Side chains at the interface of a minibinder and restriction endonuclease subunit S

The target was restriction endonuclease subunit S from Limosilactobacillus, possibly just one domain of it: MNISNVDKWRKVKISDLFQVGTGYRLTKKQRKSGDVPFVSSSKFENGIVDDISNPDNLTLCKPNTITVSMKGSIIALYHDQPYLCSESVAVLTPRTYIHPQELKFIATVITYLIRDFDYFNQLNQRKVRELCIYIPYTSYGERDYGLMCEIVNDLTDKADQHLEFMDGIGWL

The starting design was a 73-residue minibinder with three helices: MMSIVELFLKVLKEALEEIKKDGEVDAEKLLKKAYIIFKKRKPSEKEAKRFLNMYRYVLLAIEVQEILFKKEN

Backbone model:
């Protein structure tokens, strides 16, 4: 993987790439067991705190979007399946098509940039919209999908190889 | 405040140190121990899969953070 030209990465405002929304206020009592992932501030399960039913037919957040936890565990996460989420979660919906591998990369960049928000310096939708990220661009002024995809695929493969090597039995 | 990435890595280190005391290290033992440290219970199959995906995400995030840190400095 060649990342030698980081200085050619360009600054892009989140609101230029994404429309920013939020989820629904659903208390623990209101959440009944079901098949819909509910995203809030879980630390280690891709933000998912419950799997719930949707008897009121609330509009699900679309796949290929990014959630940004604005309270609790401050993290940005990519989602490949439909979900519901808390009103304390910002939902970043691409304004135009952005490839899933680009979205995975962008989510990690956002996570780095929001690392210092906490209870005393809280994140909100306005701050999310105004956030500027650095991502690779081609010499033609377009997002460099090829480089972002290469980085994501290479690191995903390394993670899987590391886990398989440690398992010793090919467990995935 | 410790970032979620830093917290994840701290817990993996703690799990590794505990497993080394008891013998052979493998990925299944490591991830299960790390989950128990965080959640104080064993994972379901669905929870284990989500935790594995978070492990993959954390490794990706570490590498991207390394790149971005160098750019800032």
């Amino acid at each position: 993987m060649n990342i030698s030209n980081v200085d050619k990465w360009r600054k892009v405002k989140i609101s230029d790439l994404f429309q920013v929304g939020t989820g629904y206020r659903l208390t623990k009592k209101q959440r009944k067991s079901g098949d819909v992932p509910f995203v809030s501030s879980s630390k280690f399960e891709n933000g998912i705190v419950d799997d719930i039913s949707n008897p009121d037919n609330l509009t699900l957040c679309k796949p290929n979007t990014i959630t940004v936890s604005m309270k609790g565990s401050i993290i940005a996460l990519y989602h490949d399946q439909p979900y519901l989420c808390s009103e304390s979660v910002a939902v970043l919906t691409p304004r135009t098509y952005i490839h899933p591998q680009e979205l995975k990369f962008i989510a990690t960049v956002i996570t780095y940039l929001i690392r210092d928000f906490d209870y005393f310096n809280q994140l909100n939708q306005r701050k999310v919209r105004e956030l500027c990220i650095y991502i690779p661009y081609t010499s033609y002024g377009e997002r460099d999908y090829g480089l972002m995809c290469e980085i994501v695929n290479d690191l995903t493969d390394k993670a899987d190889q590391h886990l398989e090597f440690m398992d010793g039995i090919g467990w995935l | 405040m410790m970032s979620i990435v830093e917290l994840f890595l701290k817990v993996l280190k703690e799990a590794l140190e505990e497993i080394k005391k008891d013998g052979e290290v493998d990925a299944e033992k490591l991830l299960k121990k790390a989950y128990i440290i965080f959640k104080k219970r064993k994972p379901s199959e669905k929870e284990a899969k989500r935790f594995l995906n978070m492990y993959r995400y954390v490794l990706l995030a570490i590498e991207v953070q390394e790149i971005l840190f160098k750019k800032e400095n």

Every structure and binding outcome described here came from computation rather than experiment.

The site centred on two target helices, one bearing Thr108 and Tyr112, the other Leu155, Ala159 and Leu163. The binder's third helix lay against them, presenting Tyr57, Leu60, Val64 and Leu68, and reached the target's Trp9 near its far end. To one side, the target's Phe44 met side chains from all three binder helices, while its Glu45, Asp51 and Asp160 formed salt bridges with the binder. Each mutant was made from the running best, initially the starting design.

The binder was first changed by D26P, at a loop aspartate with no lasting target contact. What followed for predicted binding was essentially no net effect, and the starting design stayed. Proline also remained clear of the target. Elsewhere, binder Leu16 gained the target's Leu172 while binder Leu30 lost Met166, changes that may have offset each other.

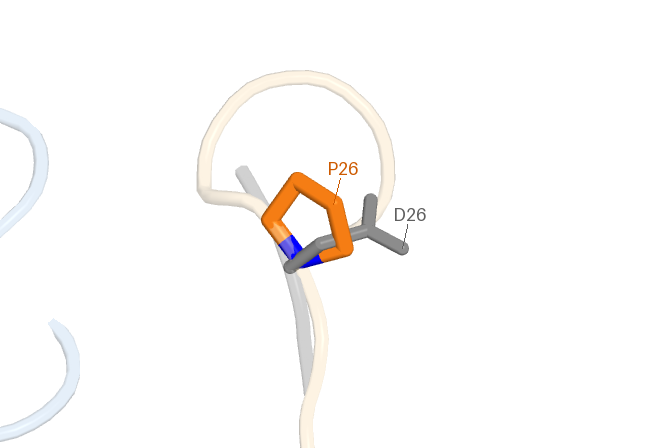
D26P with the old binder laid onto the new pose, the old side chain gray and the new one orange; target residues, blue in close-ups, are too distant to appear here. These views use one predicted model apiece and draw its polar contacts as dashes; the text goes by what most predictions agree on, which may be fewer bonds.

M1K/R56K/L59Q replaced a loop methionine that lay free of the target, an arginine paired with the target's Asp160, and a leucine resting on its Ala159. Swapping these in left a far weaker predicted binder, which was discarded. It could not be placed reliably on the target. Lysine may have bridged less well than arginine, or glutamine may have suited the nonpolar contact poorly, but the effects could not be separated.

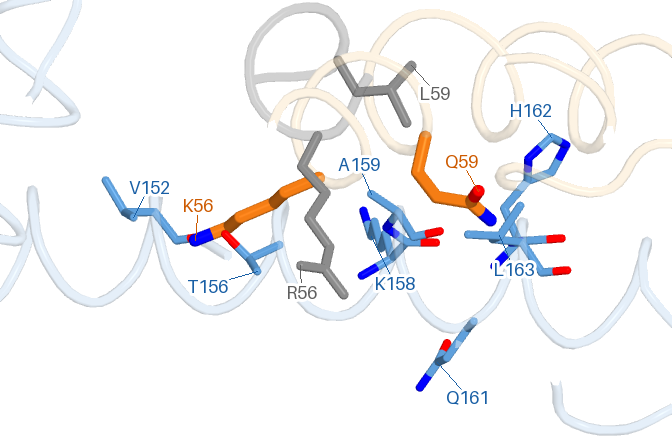
R56K and L59Q laid onto the earlier design's pose, near target residues including Thr156, Ala159 and Leu163.

F51M altered a third-helix residue that leaned on the target's Phe44. This mutant was predicted to associate more readily than the running best, and took its place. Methionine kept the Phe44 contact and binder Val11 joined it, although binder Leu30 lost the target's Met166. A flexible side chain probably let its neighbours settle around the target ring more easily.

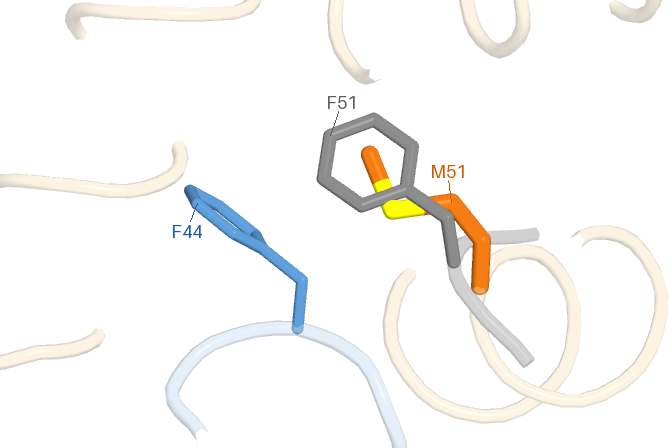
F51M beside the target's Phe44.

I67V shortened a third-helix side chain that touched the target's Val6 and Trp9. Predicted affinity stood below that of the running best, so Ile67 stayed. Valine met the target's Met1, Ile3 and Leu155 instead, and binder Val64 lost its hold on Phe105 and Val109. Removing a single carbon apparently loosened the packing a full helical turn away.

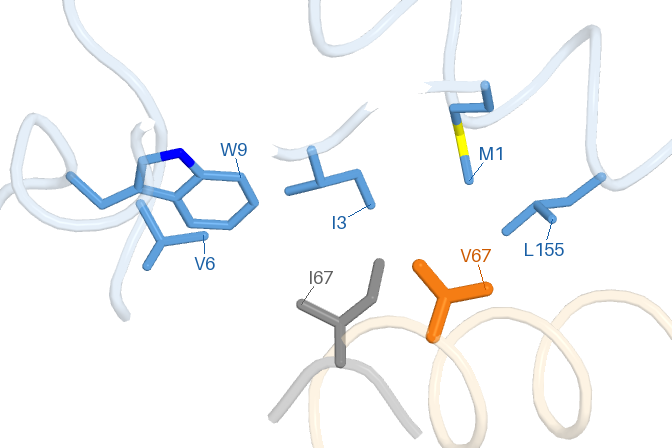
I67V among the target's Met1, Ile3, Val6, Trp9 and Leu155.

The binder was next changed by M2E/Y57N. Met2 had no regular partner, whereas Tyr57 sat against the target's Ile75, Leu77, Ala107 and Thr108, hydrogen bonding to Thr111 and the backbone of Ala76 and Ala107. What followed was a large impairment of predicted binding, and the pair was dropped. No dependable bound arrangement emerged. Small, polar asparagine probably left the pocket underfilled, though M2E may have contributed.

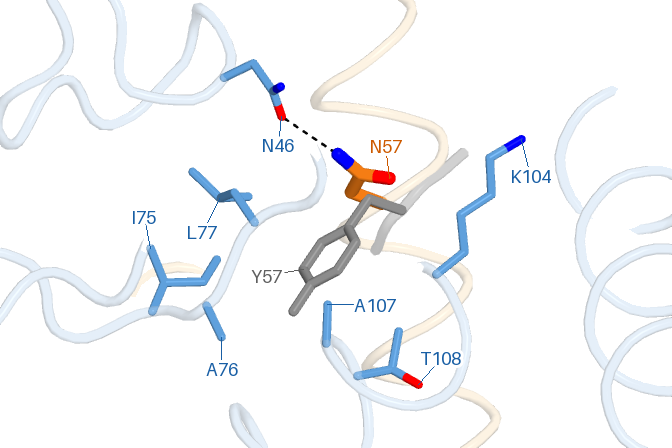
Y57N with target residues including Ile75, Leu77, Ala107 and Thr108.

D26E lengthened the loop aspartate, which still had no stable contact with the target. Swapping it in left the binder far weaker in the prediction, and Asp26 was retained. The mutant's position on the target was uncertain. The contacts did not explain this, especially as proline had been tolerated here.

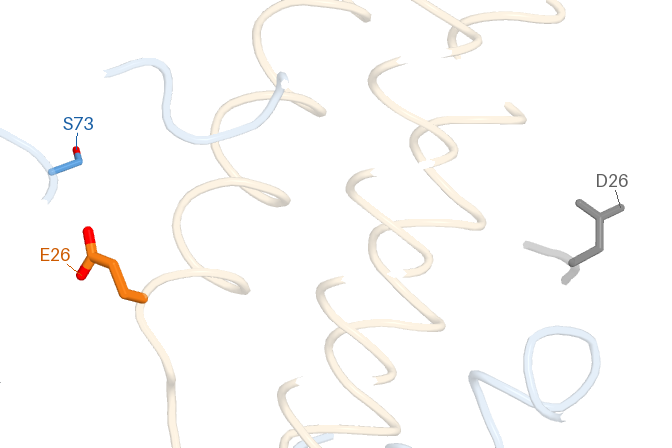
D26E laid onto the earlier design's pose, with the target's Ser73.

V25T put a hydroxyl on the neighbouring loop residue, also without a steady target partner. The mutant was predicted to associate less readily than the running best and was set aside. Threonine made no lasting contact either, but the binder shifted. Its Ile4 left the target's Lys43 and Ile75, and its Phe8 left Phe44, which now met binder Leu30, Lys33 and Ile37. The loop may have influenced how the first two helices were presented.

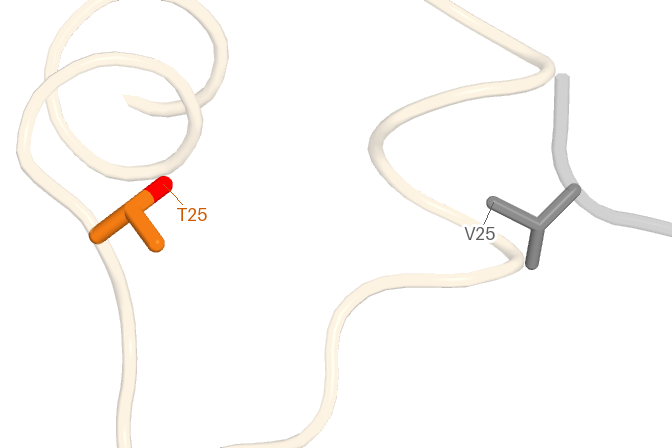
V25T with the old binder laid onto the new pose and no target residue near enough to draw.

F38M/M54E replaced two residues that touched the target's Phe44, with second-helix Phe38 also reaching Lys43 and third-helix Met54 reaching Leu77. Computed affinity fell far below that of the running best, and neither replacement was kept. There was no trustworthy model of the complex. Burying glutamate between nonpolar side chains was a likely cost, although losing the ring at position 38 could also have mattered.

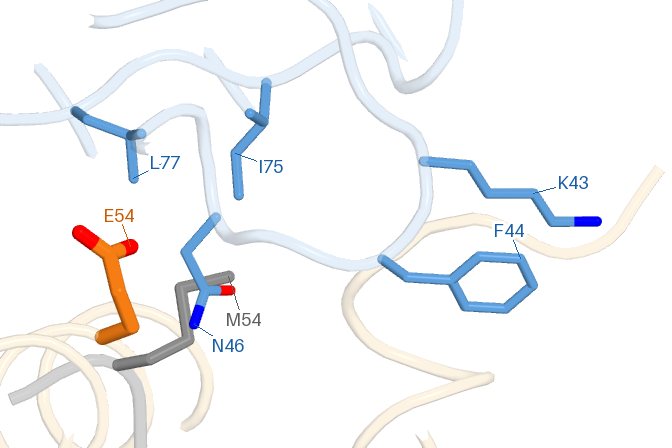
M54E with the target's Lys43, Phe44, Asn46, Ile75 and Leu77.

F8N/K39A/E47D changed all three binder helices. Phe8 had touched the target's Phe44, Lys39 had formed a salt bridge with its Glu45, and Glu47 had sat near that same negative charge. The predicted consequence was severe impairment, so the running best stood. The mutant found no convincing placement, plausibly because it gave up both aromatic packing and a salt bridge while keeping an acid at position 47.

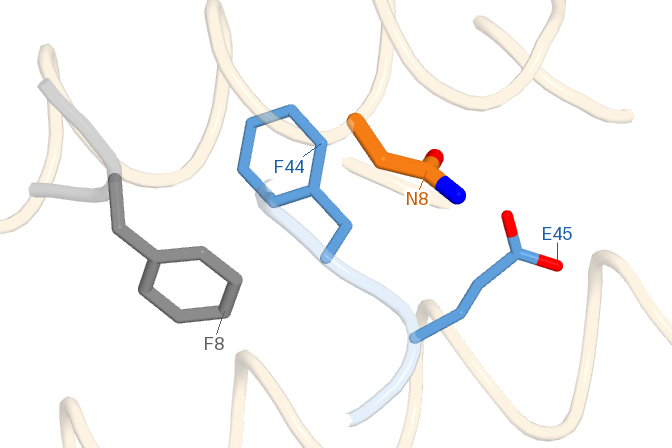
F8N laid onto the earlier design's pose, beside the target's Phe44 and Glu45.

Y57F/K71I removed the hydroxyl from the hydrogen-bonded pocket tyrosine and replaced a third-helix lysine lying against the target's Val6 and Tyr134. Swapping in the pair gave a stronger predicted binder, which became the running best with F51M retained. Phe57 kept the packing against the target's Ile75, Leu77, Ala107 and Thr108 without the hydrogen bonds, and Ile71 touched its Val6 and Trp9. Binder Ile4 lost Lys43, and binder Ile67 lost Val6. The hydrogen bonds may have barely repaid the cost of stripping water from the hydroxyl, and isoleucine may have suited the nonpolar patch, but neither replacement could be credited alone.

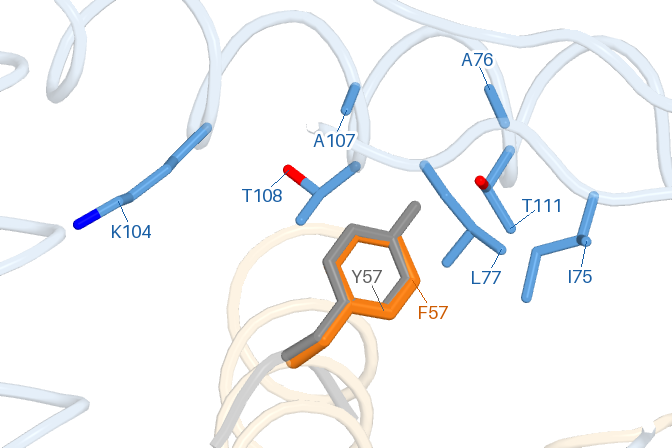
Y57F among target residues including Ile75, Ala76, Leu77, Ala107 and Thr111.

I4L/F57Y changed a first-helix isoleucine touching the target's Ser73 and Ile75, and returned the hydroxyl to the pocket ring. This mutant was predicted to associate less readily than the running best and was not kept. Leu4 added the target's Lys43 to its contacts, and Tyr57 recovered its hydrogen bonds. More contacts therefore did not guarantee a better design. The result fitted a preference for phenylalanine, though Leu4 could equally have been responsible.

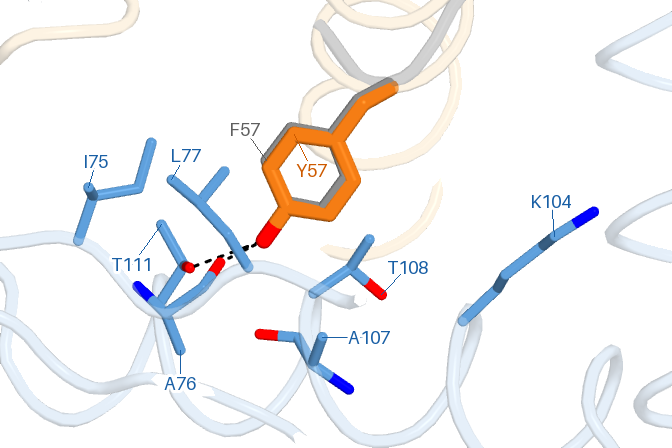
F57Y among target residues including Ala76, Leu77, Ala107, Thr108 and Thr111.

F8L/I67F replaced the first-helix ring on the target's Phe44 and the isoleucine now touching its Ile3 and Trp9. Expected affinity stood far below that of the running best, and the mutant was rejected. Leu8 still reached Phe44, and Phe67 added the target's Met1 and Ile151. Along the helix, however, binder Tyr55 lost its packing and backbone hydrogen bond with Ala159, and binder Leu60 lost Lys104. Despite some gains elsewhere, the bulky ring may have unseated the helix, with any cost of F8L unresolved.

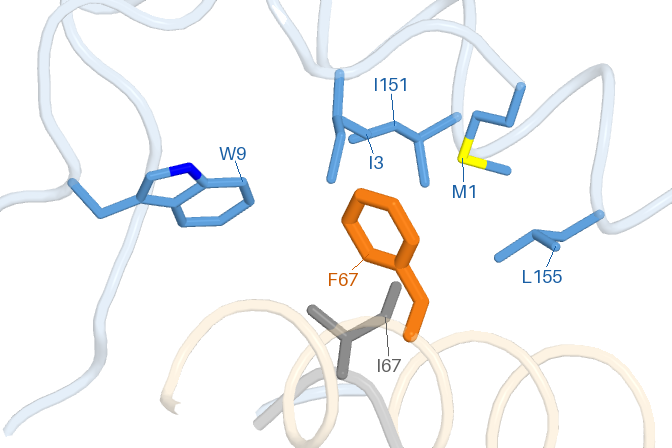
I67F with the target's Met1, Ile3, Trp9, Ile151 and Leu155.

The binder was then changed by K13W/M51R/L60V. First-helix Lys13 had only grazed the target's Leu172, Met51 had touched Phe44, and Leu60 had nestled among Lys104, Thr108, Val152 and Leu155. A large predicted loss of binding followed, and none was carried forward. No reliable complex was obtained. Arginine brought charge to a nonpolar contact, and valine is shorter and less suited to helices than leucine, so either could have done harm, as could the added tryptophan.

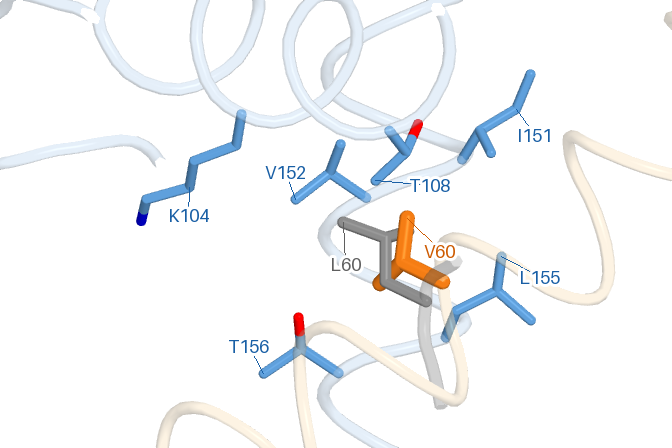
L60V among target residues including Lys104, Thr108, Val152 and Leu155.

I4L/R50K/M51F altered the binder's contacts with the target's Ser73 and Ile75 at position 4 and Phe44 at position 51. It also replaced third-helix Arg50, which lay along the target's Glu45 and Ile48 and paired with its Asp51. These swaps left a much weaker predicted binder, and the running best was unchanged. The binding geometry was undetermined. Undoing F51M probably cost something, and lysine may have substituted poorly for arginine's broad charged group.

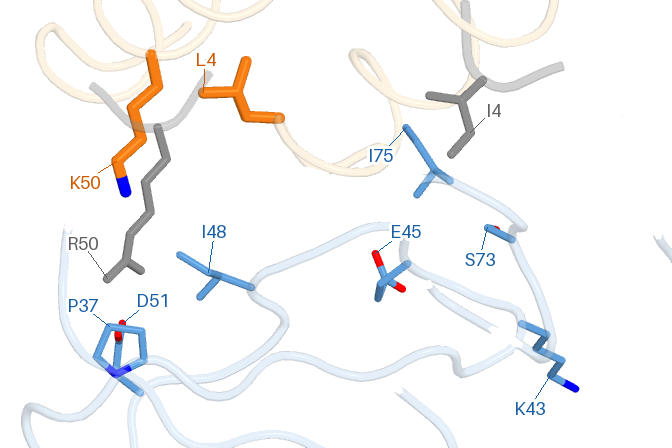
R50K and I4L with target residues including Glu45, Ile48, Asp51, Ser73 and Ile75.

L30F/R50E enlarged a second-helix leucine touching the target's Met166 and reversed the charge facing its Asp51. The mutant was predicted to associate far less readily than the running best and was dropped. It too lacked a credible bound position. Repulsion from the target's Glu45 and Asp51 was the simplest explanation, although L30F was not tested alone.

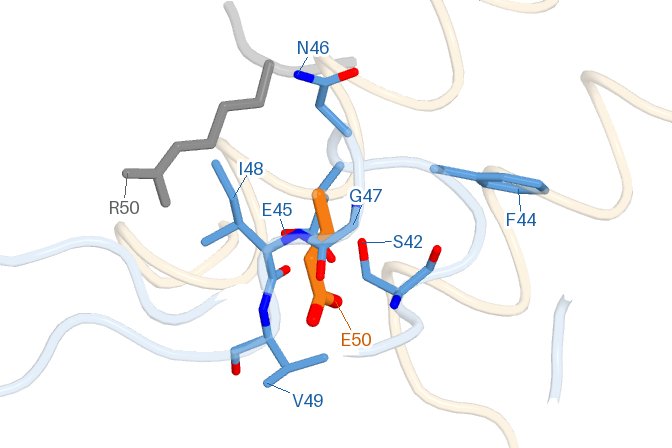
R50E laid onto the earlier design's pose, near target residues including Phe44, Glu45 and Ile48.

L52E/E63R/F69Y lay wholly in the third helix, where Leu52 brushed the target's Leu163, Glu63 rested on Leu155, and Phe69 just reached Tyr112. Predicted affinity stood far above that of the running best, and all three were kept. Glu52 packed against Leu163 despite the nearby negative charge of the target's Asp167, Arg63 stayed on Leu155, and Tyr69 still only skimmed Tyr112. The binder as a whole shifted. Its Val5 and Leu9 took over the target's Ile75 from Ile4, Leu9 also took Ser73, and Phe8 left Phe44. The gain may have come from this reseating, since the local contacts did not explain it or single out one replacement.

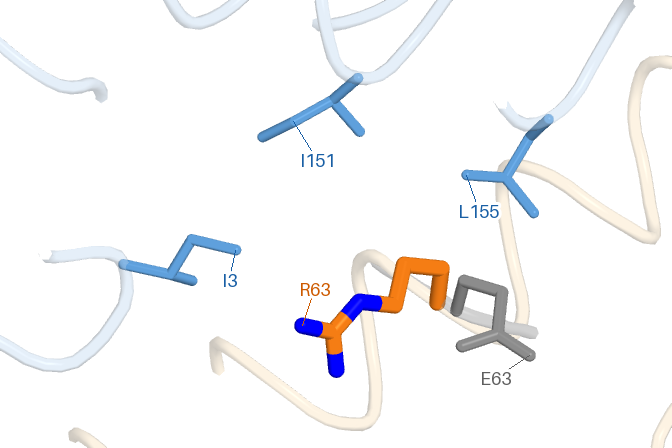
E63R with the target's Ile3, Ile151 and Leu155.

That mutant was the best overall, carrying F51M/L52E/Y57F/E63R/F69Y/K71I. It had a confidently modelled interface and was predicted to bind far better than the starting design.

Its sequence was: MMSIVELFLKVLKEALEEIKKDGEVDAEKLLKKAYIIFKKRKPSEKEAKRMENMYRFVLLAIRVQEILYKIEN

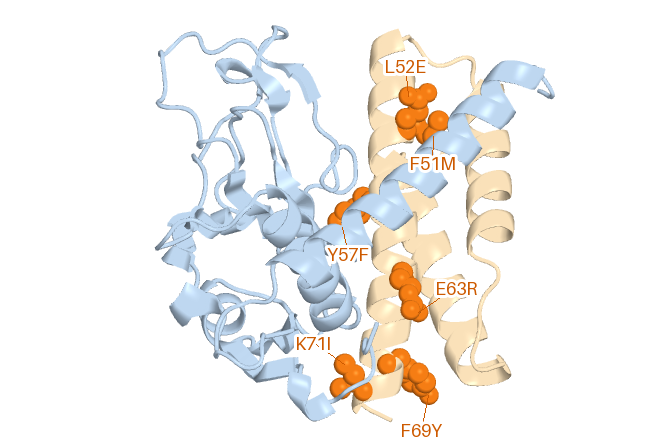
The whole final complex, with the target pale blue, the binder pale orange and the side chains that differ from the start as orange spheres.

Against this target, the predictions favored a long helix with a closely fitted nonpolar face. Binder Phe57 filled the pocket formed by the target's Ile75, Leu77, Ala107 and Thr108, where an aromatic ring served without hydrogen bonds. Binder Leu60 spanned the two target helices, while Val64 and Leu68, never varied, covered the target's Val109. Binder Ile67 and Ile71 met the target's Trp9. Isoleucine appeared to be the best size tried at position 67, since valine fared worse, as did the mutant containing phenylalanine.

Around that core, the favored design kept binder Arg50 and Arg56 opposite the target's Asp51 and Asp160, and binder Tyr55 hydrogen bonded to its His162. Glu52, Arg63 and Tyr69 were supported only as a set. Flexible, nonpolar Met51 helped while the binder gripped the target's Phe44, although that ring was no longer among the final contacts. The predictions disfavored mutants that put charged or small polar side chains on nonpolar contacts or replaced either salt-bridging arginine, though these always came with other changes. They also argued for keeping the binder's Val25 and avoiding glutamate at position 26, where even conservative replacements in a loop lowered predicted binding.